User: The target is phosphopantetheine adenylyltransferase from Gammaproteobacteria.

Target sequence: MSTKAIYPGTFDPITNGHIDIVTRAASMFDKVVLAIAASPSKKPMFSLDERIALAEQATAHLVNVEVIGFQ

Starting nanobody, numbered sequentially along the chain: EVQLVESGGRLVRTGGSLRLSCAASGDISSIYYIGWFRQAPGKEREVVAEINVRTGKAWHADFVKGRFTISRDNAKNTVYLQMNSLKPEDTAVYYCAAITISGLTLDYAHWGQGTQVTVSS

This is the structural model for those sequences.
């Protein structure tokens, strides 16, 4: 089994609507990656590191979800 | 393309009630979530409530639970925010925004222009 889904976004911060979508994806795919964009032009409320940490906390109950940052 | 238009914001007294509307047009079949956000002067924008427009499942921020209710009318392509027991700290511009299934992103990428809610003491 090798299915993977990748969901890019700003996640500033991750919301319950986002978590619902990711939870459904986690039941359908072997791996789900949340790819958090740095997005400096959007002047996010939280730093990239903060958004990663919040997303990791929010999805910690999903064993096949990984959070990464990108530029 | 998706377009969202908010309406219903006005001046109300503390303890009053108000219903905001978010009318969607364009490629509405692509809309997956609609959320209500608010931003007071000098403060960060914050999520108030969210609804899956396909299932009706809804979430409300803790600071509005018991007072605000998000709902949908899919026949009218409209999402509502019923606001009861309003407080001066609810004064803000309220925006609706949508997540669509296009592009496989989870961003709230489609925003309305906002509607002003002012709660007087």
């Amino acid at each position: 089994m090798s299915t993977k889904a990748i969901y890019p976004g700003t996640f500033d911060p991750i919301t319950n609507g986002h978590i619902d979508i990711v939870t459904r994806a986690a039941s359908m795919f072997d791996k789900v990656v949340l790819a958090i964009a740095a997005s400096p032009s959007k002047k996010p409320m939280f730093s990239l590191d903060e958004r990663i940490a919040l997303a990791e906390q929010a999805t910690a109950h999903l064993v096949n979800v990984e959070v990464i940052g990108f530029q | 393309e998706v377009q969202l238009v908010e309406s219903g914001g006005r001046l109300v007294r503390t303890g009053g009630s108000l219903r905001l509307s978010c009318a969607a047009s364009g490629d509405i079949s692509s809309i997956y979530y609609i959320g209500w956000f608010r931003q007071a002067p000098g403060k960060e924008r914050e999520v108030v409530a969210e609804i899956n427009v396909r299932t009706g499942k809804a979430w409300h921020a803790d600071f509005v639970k018991g007072r605000f209710t998000i709902s949908r009318d899919n026949a009218k392509n409209t999402v509502y925010l019923q606001m009861n027991s309003l407080k001066p700290e609810d004064t803000a511009v309220y925006y609706c925004a949508a997540i669509t299934i296009s592009g496989l992103t989870l961003d709230y990428a489609h925003w309305g222009q906002g509607t002003q809610v002012t709660v007087s003491s």

Advisor: Every structure and outcome here is a computational prediction, with no assay behind it.

User: The first candidate changes binder tyrosine 33 to arginine in CDR1, tryptophan 59 to phenylalanine in CDR2 and aspartate 107 to asparagine in CDR3. The starting design has no reliable pose, so their contacts are unknown. Are these mutations beneficial?

Advisor: No, they are predicted to be detrimental. The candidate cannot be placed reliably either, so no contact explains the loss. The starting design remains the parent, the design that further mutations build on.

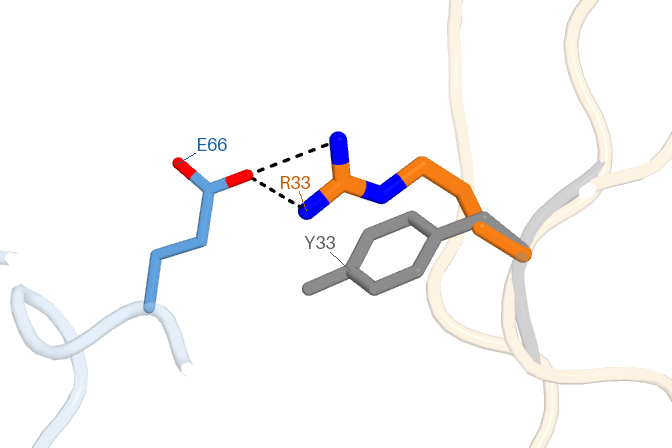
Tyrosine 33 to arginine near target Glu66, with the old side chain overlaid in gray, the new one orange and the target's residues blue. Throughout, dashed lines are the polar contacts of just the one model drawn; the text counts only contacts that most of the models share.

User: What's the verdict on tyrosine 32 to tryptophan in CDR1, with leucine 104 to tyrosine and leucine 106 to isoleucine in CDR3?

Advisor: Unfavorable: weaker predicted binding. With these larger aromatics, the pose is still too uncertain to suggest a reason.

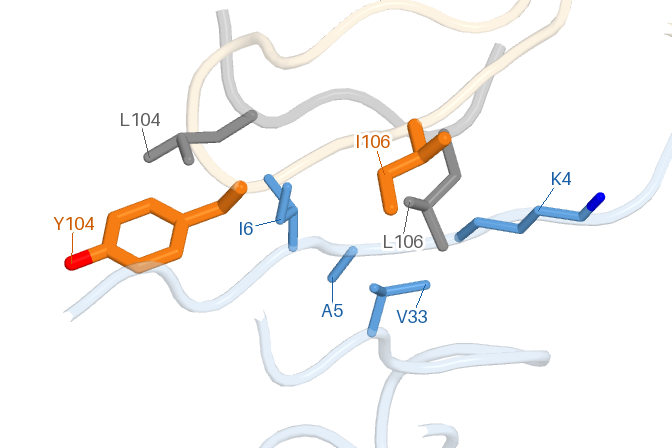
Leucine 106 to isoleucine and leucine 104 to tyrosine, overlaid near target Lys4, Ala5, Ile6 and Val33.

User: Is binding tighter or looser with asparagine 52 to tyrosine in CDR2 and leucines 104 and 106 both to glutamine?

Advisor: Looser than the parent, by prediction. CDR3 trades two hydrophobic side chains for polar ones, but there is again no trustworthy interface to interpret.

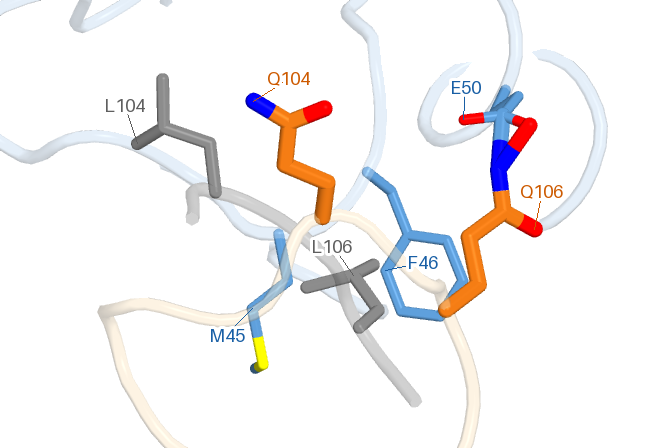
Leucines 104 and 106 to glutamine, overlaid near target Met45, Phe46 and Glu50.

User: What is the impact of threonine 105 to phenylalanine and alanine 109 to aspartate, both in CDR3?

Advisor: Predicted binding strength increases, and this candidate becomes the parent. A defined pose appears: binder Phe105 lies against target Pro8, Gly9, Ala37 and Phe70, while binder Asp109 forms a salt bridge with target Lys42. A ring on a nonpolar patch and a charge pair plausibly anchor the loop, though their shares of the gain cannot be separated.

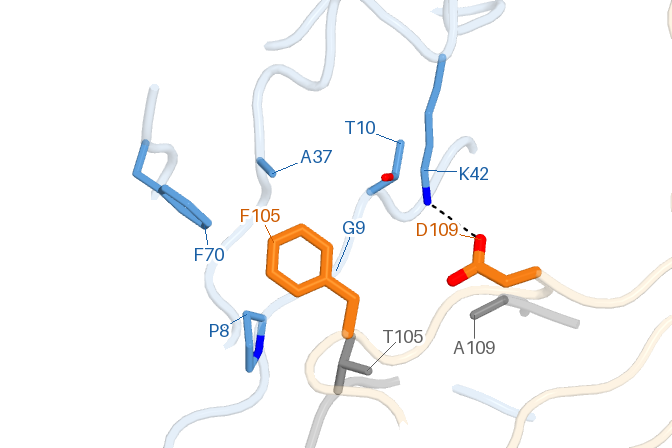
Threonine 105 to phenylalanine and alanine 109 to aspartate, with target Pro8, Gly9, Ala37, Lys42 and Phe70.

User: In this parent, Tyr33 rests on target Gly17, Asp20 and Ile21 and hydrogen-bonds to Asp20. Does tyrosine 33 to threonine improve binding, or is it a liability?

Advisor: It's a predicted liability, and the pose becomes uncertain. Threonine keeps a hydroxyl but is probably too short to reach Asp20 or cover that stretch of helix.

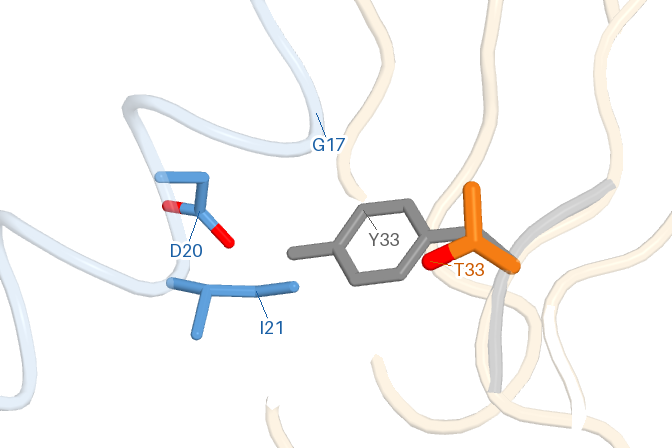
Tyrosine 33 to threonine, overlaid beside target Gly17, Asp20 and Ile21.

User: Binder Tyr32 also touches target Ile21. Is it beneficial to combine tyrosine 32 to phenylalanine and tyrosine 33 to leucine at that helix with phenylalanine 105 to glycine at the nonpolar patch?

Advisor: No, it is computed to be highly detrimental, leaving no dependable pose. Leucine cannot hydrogen-bond to target Asp20, and glycine offers the patch no side chain. Either loss could matter, as could the missing hydroxyl at 32.

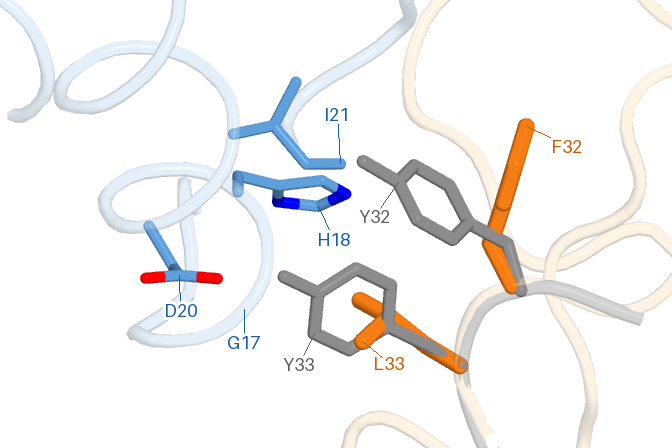
Tyrosine 33 to leucine and tyrosine 32 to phenylalanine, overlaid beside target Gly17, His18, Asp20 and Ile21.

User: In CDR2, Glu50 hydrogen-bonds to target Thr15 and the backbone of Asn16 and Gly17, while binder Lys57 lies against target Asp20 in a salt bridge. What's the verdict on tyrosine 33 to leucine, glutamate 50 to leucine and lysine 57 to tyrosine?

Advisor: Unfavorable: much weaker predicted binding, with no clear placement. The likely cost is stripping several polar links from one helix, including both bonds to Asp20.

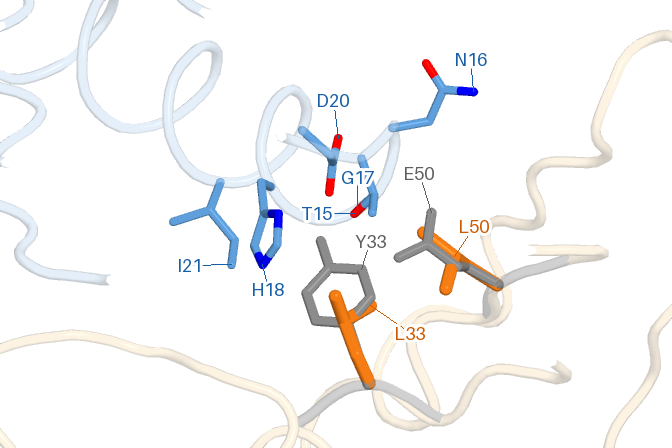
Tyrosine 33 and glutamate 50 to leucine, overlaid beside target Thr15, Asn16, Gly17 and Asp20.

User: Binder Asp107 touches target Gly9 and Thr10, hydrogen-bonds to Thr10's backbone and side chain, and pairs with Lys42. Is a candidate with tyrosine 33 to leucine, phenylalanine 105 to leucine and aspartate 107 to serine tighter or looser?

Advisor: Far looser in the prediction, and its contacts are unresolved. Two rings and a charge disappear together, which probably weakens the hold of both CDR1 and CDR3.

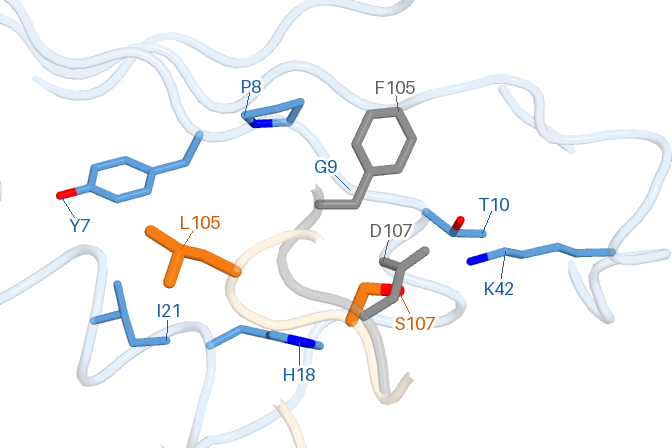
Phenylalanine 105 to leucine and aspartate 107 to serine, overlaid beside target Pro8, Gly9, Thr10 and Lys42.

User: What is the impact of lysine 57 to tyrosine, phenylalanine 105 to isoleucine and aspartate 107 to isoleucine, at the contacts with target Asp20, the nonpolar patch and Thr10 respectively?

Advisor: Computed binding strength decreases sharply, and no firm pose emerges. Isoleucine cannot reproduce aspartate's polar bonds, and tyrosine lacks lysine's charge, so lost salt bridges may compound the loss of the ring at 105.

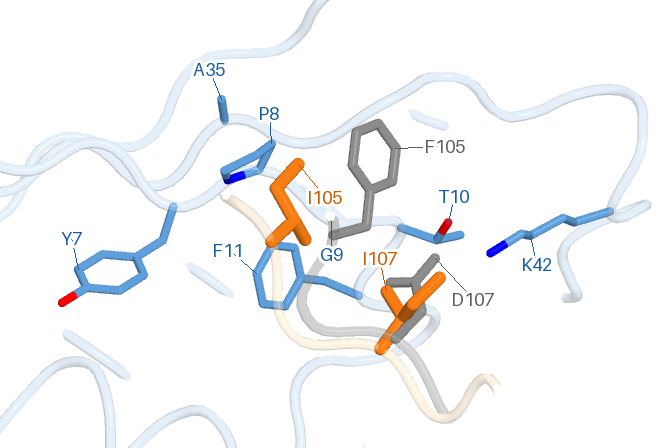
Phenylalanine 105 and aspartate 107 to isoleucine, overlaid beside target Pro8, Gly9, Thr10 and Lys42.

User: Binder Trp59 leans on target Asn16, a helical turn from Lys57's partner, Asp20. Does lysine 57 to aspartate with tryptophan 59 to lysine help, or is it a liability?

Advisor: It's a large predicted liability, with the pose in doubt. Aspartate at 57 would likely repel target Asp20, while lysine at 59 lacks tryptophan's broad packing face.

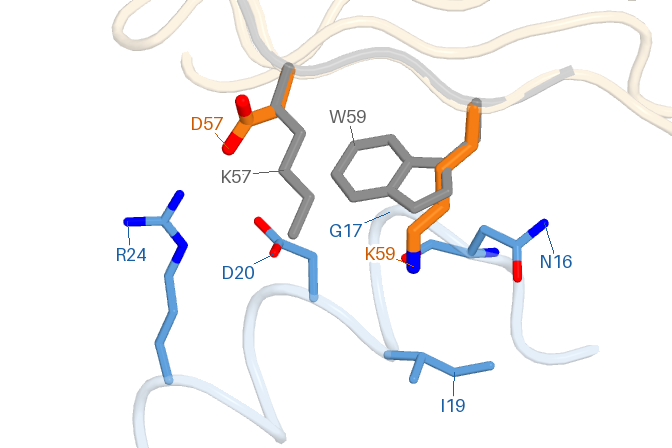
Lysine 57 to aspartate and tryptophan 59 to lysine, overlaid beside target Asn16, Asp20 and Arg24.

User: Can tyrosine 33 to proline, at the contact with target Gly17, Asp20 and Ile21, be regarded as beneficial?

Advisor: No, it is predicted to be very detrimental, and the binder has no settled position. Like threonine, proline lacks the ring and its reach, and it may also distort the CDR1 backbone.

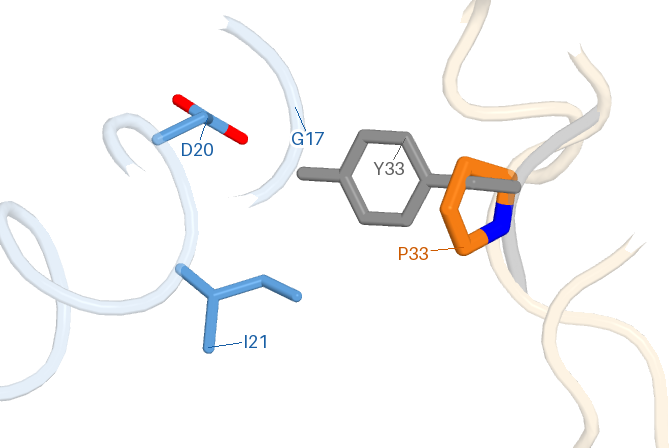
Tyrosine 33 to proline, overlaid beside target Gly17, Asp20 and Ile21.

User: What's the verdict on glutamate 50 to histidine alone, where the binder bonds to target Thr15, Asn16 and Gly17?

Advisor: Unfavorable: far weaker modelled binding, without a reliable pose. Backbone amides exposed at the start of a helix suit a carboxylate, and a mostly neutral ring probably cannot accept the same hydrogen bonds.

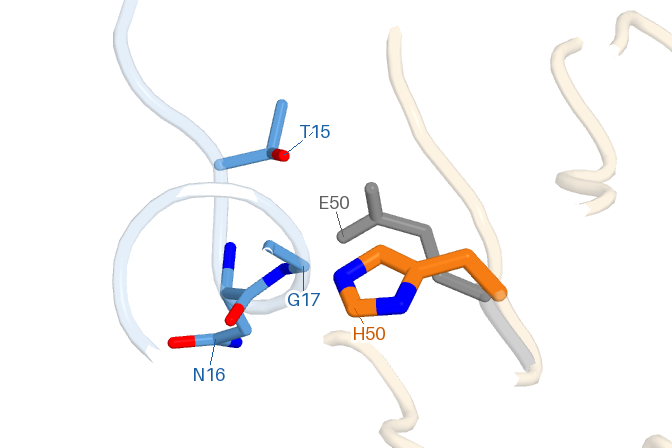
Glutamate 50 to histidine, overlaid beside target Thr15, Asn16 and Gly17.

User: At that same contact, does glutamate 50 to glutamine give a tighter or a looser binder?

Advisor: Much looser, as predicted, and again the placement is uncertain. Glutamine has nearly glutamate's shape, but it is neutral and swaps an acceptor oxygen for a donor group. This suggests that the site needs the carboxylate itself.

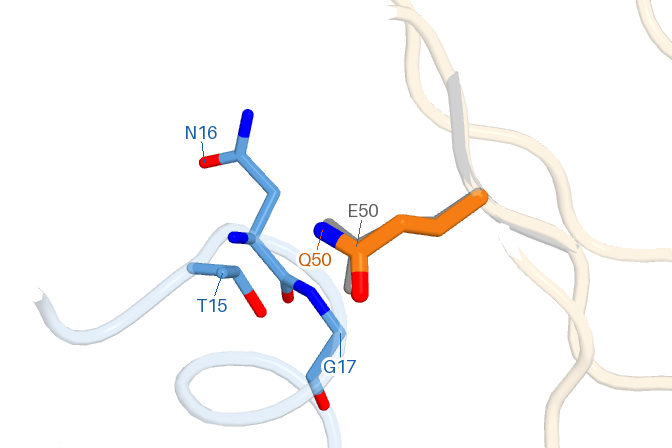
Glutamate 50 to glutamine, overlaid beside target Thr15, Asn16 and Gly17.

User: Thr55 in CDR2 only grazes target Arg24. What is the impact of threonine 55 to aspartate?

Advisor: Predicted binding strength increases greatly. Asp55 forms a salt bridge with Arg24, apparently turning a marginal contact into a useful charge pair farther along the helix. This candidate becomes the parent, carrying Asp55, Phe105 and Asp109.

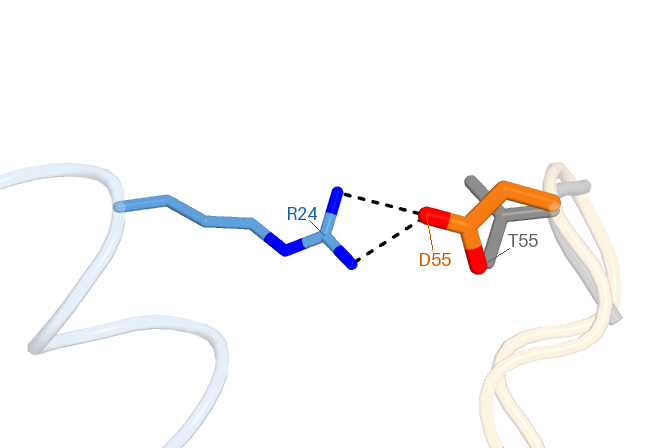
Threonine 55 to aspartate, with target Arg24.

User: Val53 in CDR2 and Ile101 in CDR3 make no lasting target contact, and binder Leu104 just brushes target Pro8. Do valine 53 to threonine, isoleucine 101 to leucine and leucine 104 to isoleucine improve binding, or are they a liability?

Advisor: They improve predicted binding, and all three enter the parent. Their own contacts stay as they were and don't explain the gain.

Elsewhere, binder Arg45, Val47 and Ile99 now meet target Met45, Thr15 and Ile21, respectively. Binder Leu106 loses its contact with target Phe11 and its backbone hydrogen bond to His18, and binder Asp107 loses its bond to the side chain of target Thr10. The binder may be settling differently, but no single mutation can take the credit.

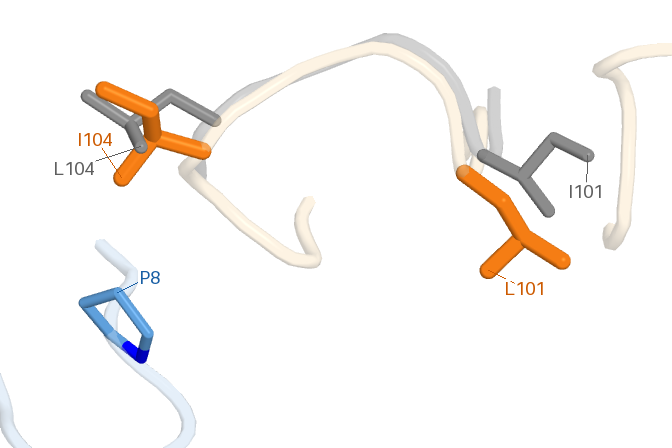
Leucine 104 to isoleucine and isoleucine 101 to leucine, with target Pro8.

User: Binder Asp107 now hydrogen-bonds to target His18 and the backbone of Thr10 and Phe11. Binder Tyr32 still touches target Ile21, and Phe105 covers its patch. Is tyrosine 32 to histidine with phenylalanine 105 to methionine and aspartate 107 to glutamate beneficial?

Advisor: No, it is detrimental in the prediction. His32 keeps the Ile21 contact, but Met105 reaches only target Pro8 and Gly9. Glu107 touches target Gly9, bonds to Thr10 and pairs with Lys42, while binder Asp109 loses its bridge to that lysine. Binder Leu106 regains target Phe11, but binder Arg45 and Tyr108 leave target Met45 and His18. Thinner coverage of the patch and competition between two acids for one lysine are both plausible costs.

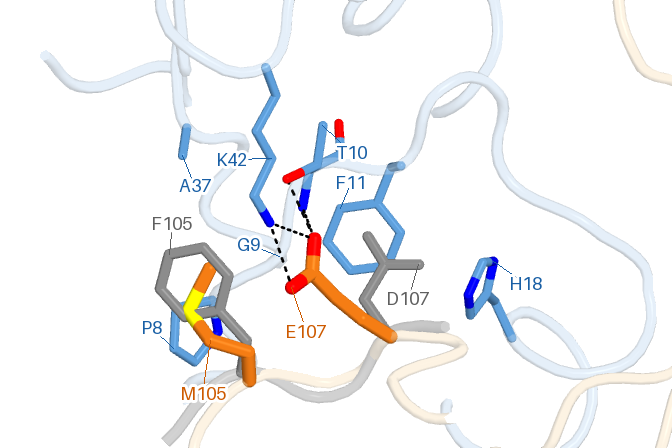
Phenylalanine 105 to methionine and aspartate 107 to glutamate, with target Pro8, Gly9, Thr10, His18 and Lys42.

User: In the parent, Ile104 skims target Pro8, Phe105 sits on the patch and Asp109 pairs with target Lys42. What's the verdict on isoleucine 104 to phenylalanine, phenylalanine 105 to histidine and aspartate 109 to tyrosine?

Advisor: Unfavorable: much weaker computed binding. Phe104 only grazes target Tyr7 and Pro8, His105 keeps just Pro8, and Tyr109 finds no stable partner. Binder Leu106 recovers its contacts with target Phe11 and His18, which seems too little to offset the lost salt bridge and the smaller, more polar ring at 105.

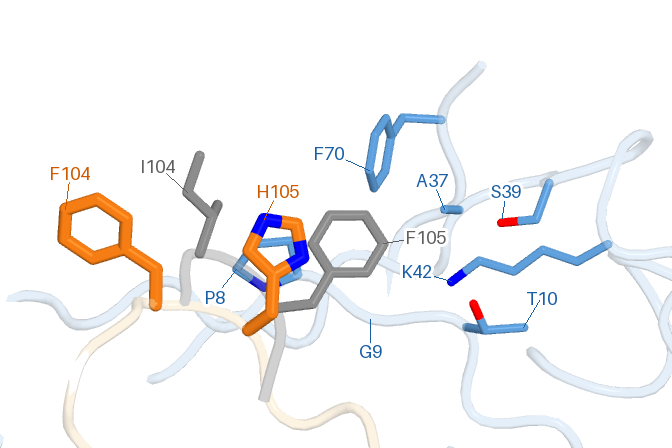
Phenylalanine 105 to histidine and isoleucine 104 to phenylalanine, with target Pro8, Gly9, Ala37 and Phe70.

User: Is binding tighter or looser with only phenylalanine 105 to leucine, at the contact with target Pro8, Gly9, Ala37 and Phe70?

Advisor: Far looser, by prediction. Leu105 retains Pro8 and Gly9 but misses Ala37 and Phe70, which methionine and histidine also miss. Being hydrophobic appears insufficient here: spanning the patch probably takes a broad, flat, nonpolar ring.

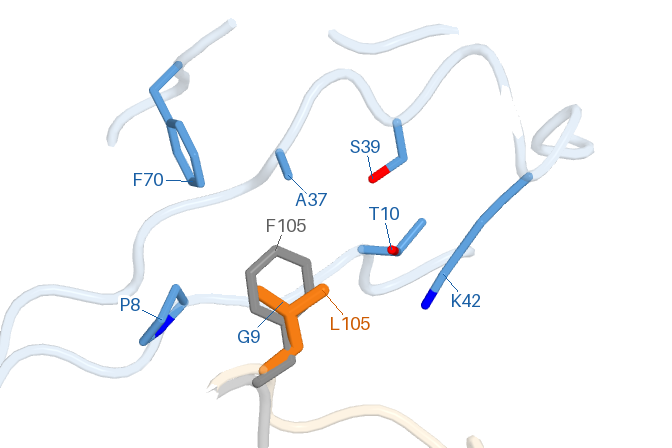
Phenylalanine 105 to leucine, with target Pro8, Gly9, Ala37 and Phe70.

User: Which design is best overall?

Advisor: The current parent, which has a confidently modelled interface and is predicted to bind far better than the start. It carries Thr53, Asp55, Leu101, Ile104, Phe105 and Asp109.

Final sequence: EVQLVESGGRLVRTGGSLRLSCAASGDISSIYYIGWFRQAPGKEREVVAEINTRDGKAWHADFVKGRFTISRDNAKNTVYLQMNSLKPEDTAVYYCAAITLSGIFLDYDHWGQGTQVTVSS

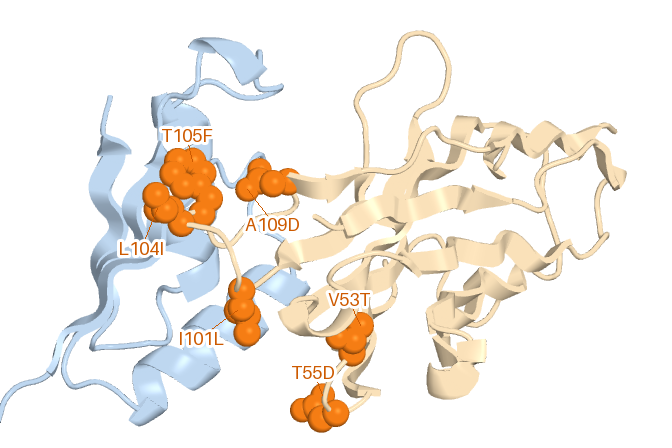
The whole complex, with the target pale blue, the binder pale orange and the side chains that differ from the start as orange spheres.

User: What does this target want from a binder?

Advisor: The predictions favor a grip on two areas. In CDR3, they favor phenylalanine at 105 across target Pro8, Gly9, Ala37 and Phe70. Aspartates at 107, by the target's Thr10 loop and His18, and at 109, by its Lys42, also look useful, though neither is varied alone.

Along the target helix, they favor a carboxylate at binder position 50 facing the backbone of Asn16 and Gly17, tyrosine at 33 reaching Asp20 and Ile21, and aspartate at 55 opposite Arg24. Binder Lys57 and Trp59 appear to support this face, on evidence from combined mutations only.

They argue against replacing the phenyl ring at 105 with an aliphatic or polar side chain, shortening Tyr33, neutralizing Glu50 even with glutamine, and probably against placing an acid opposite target Asp20.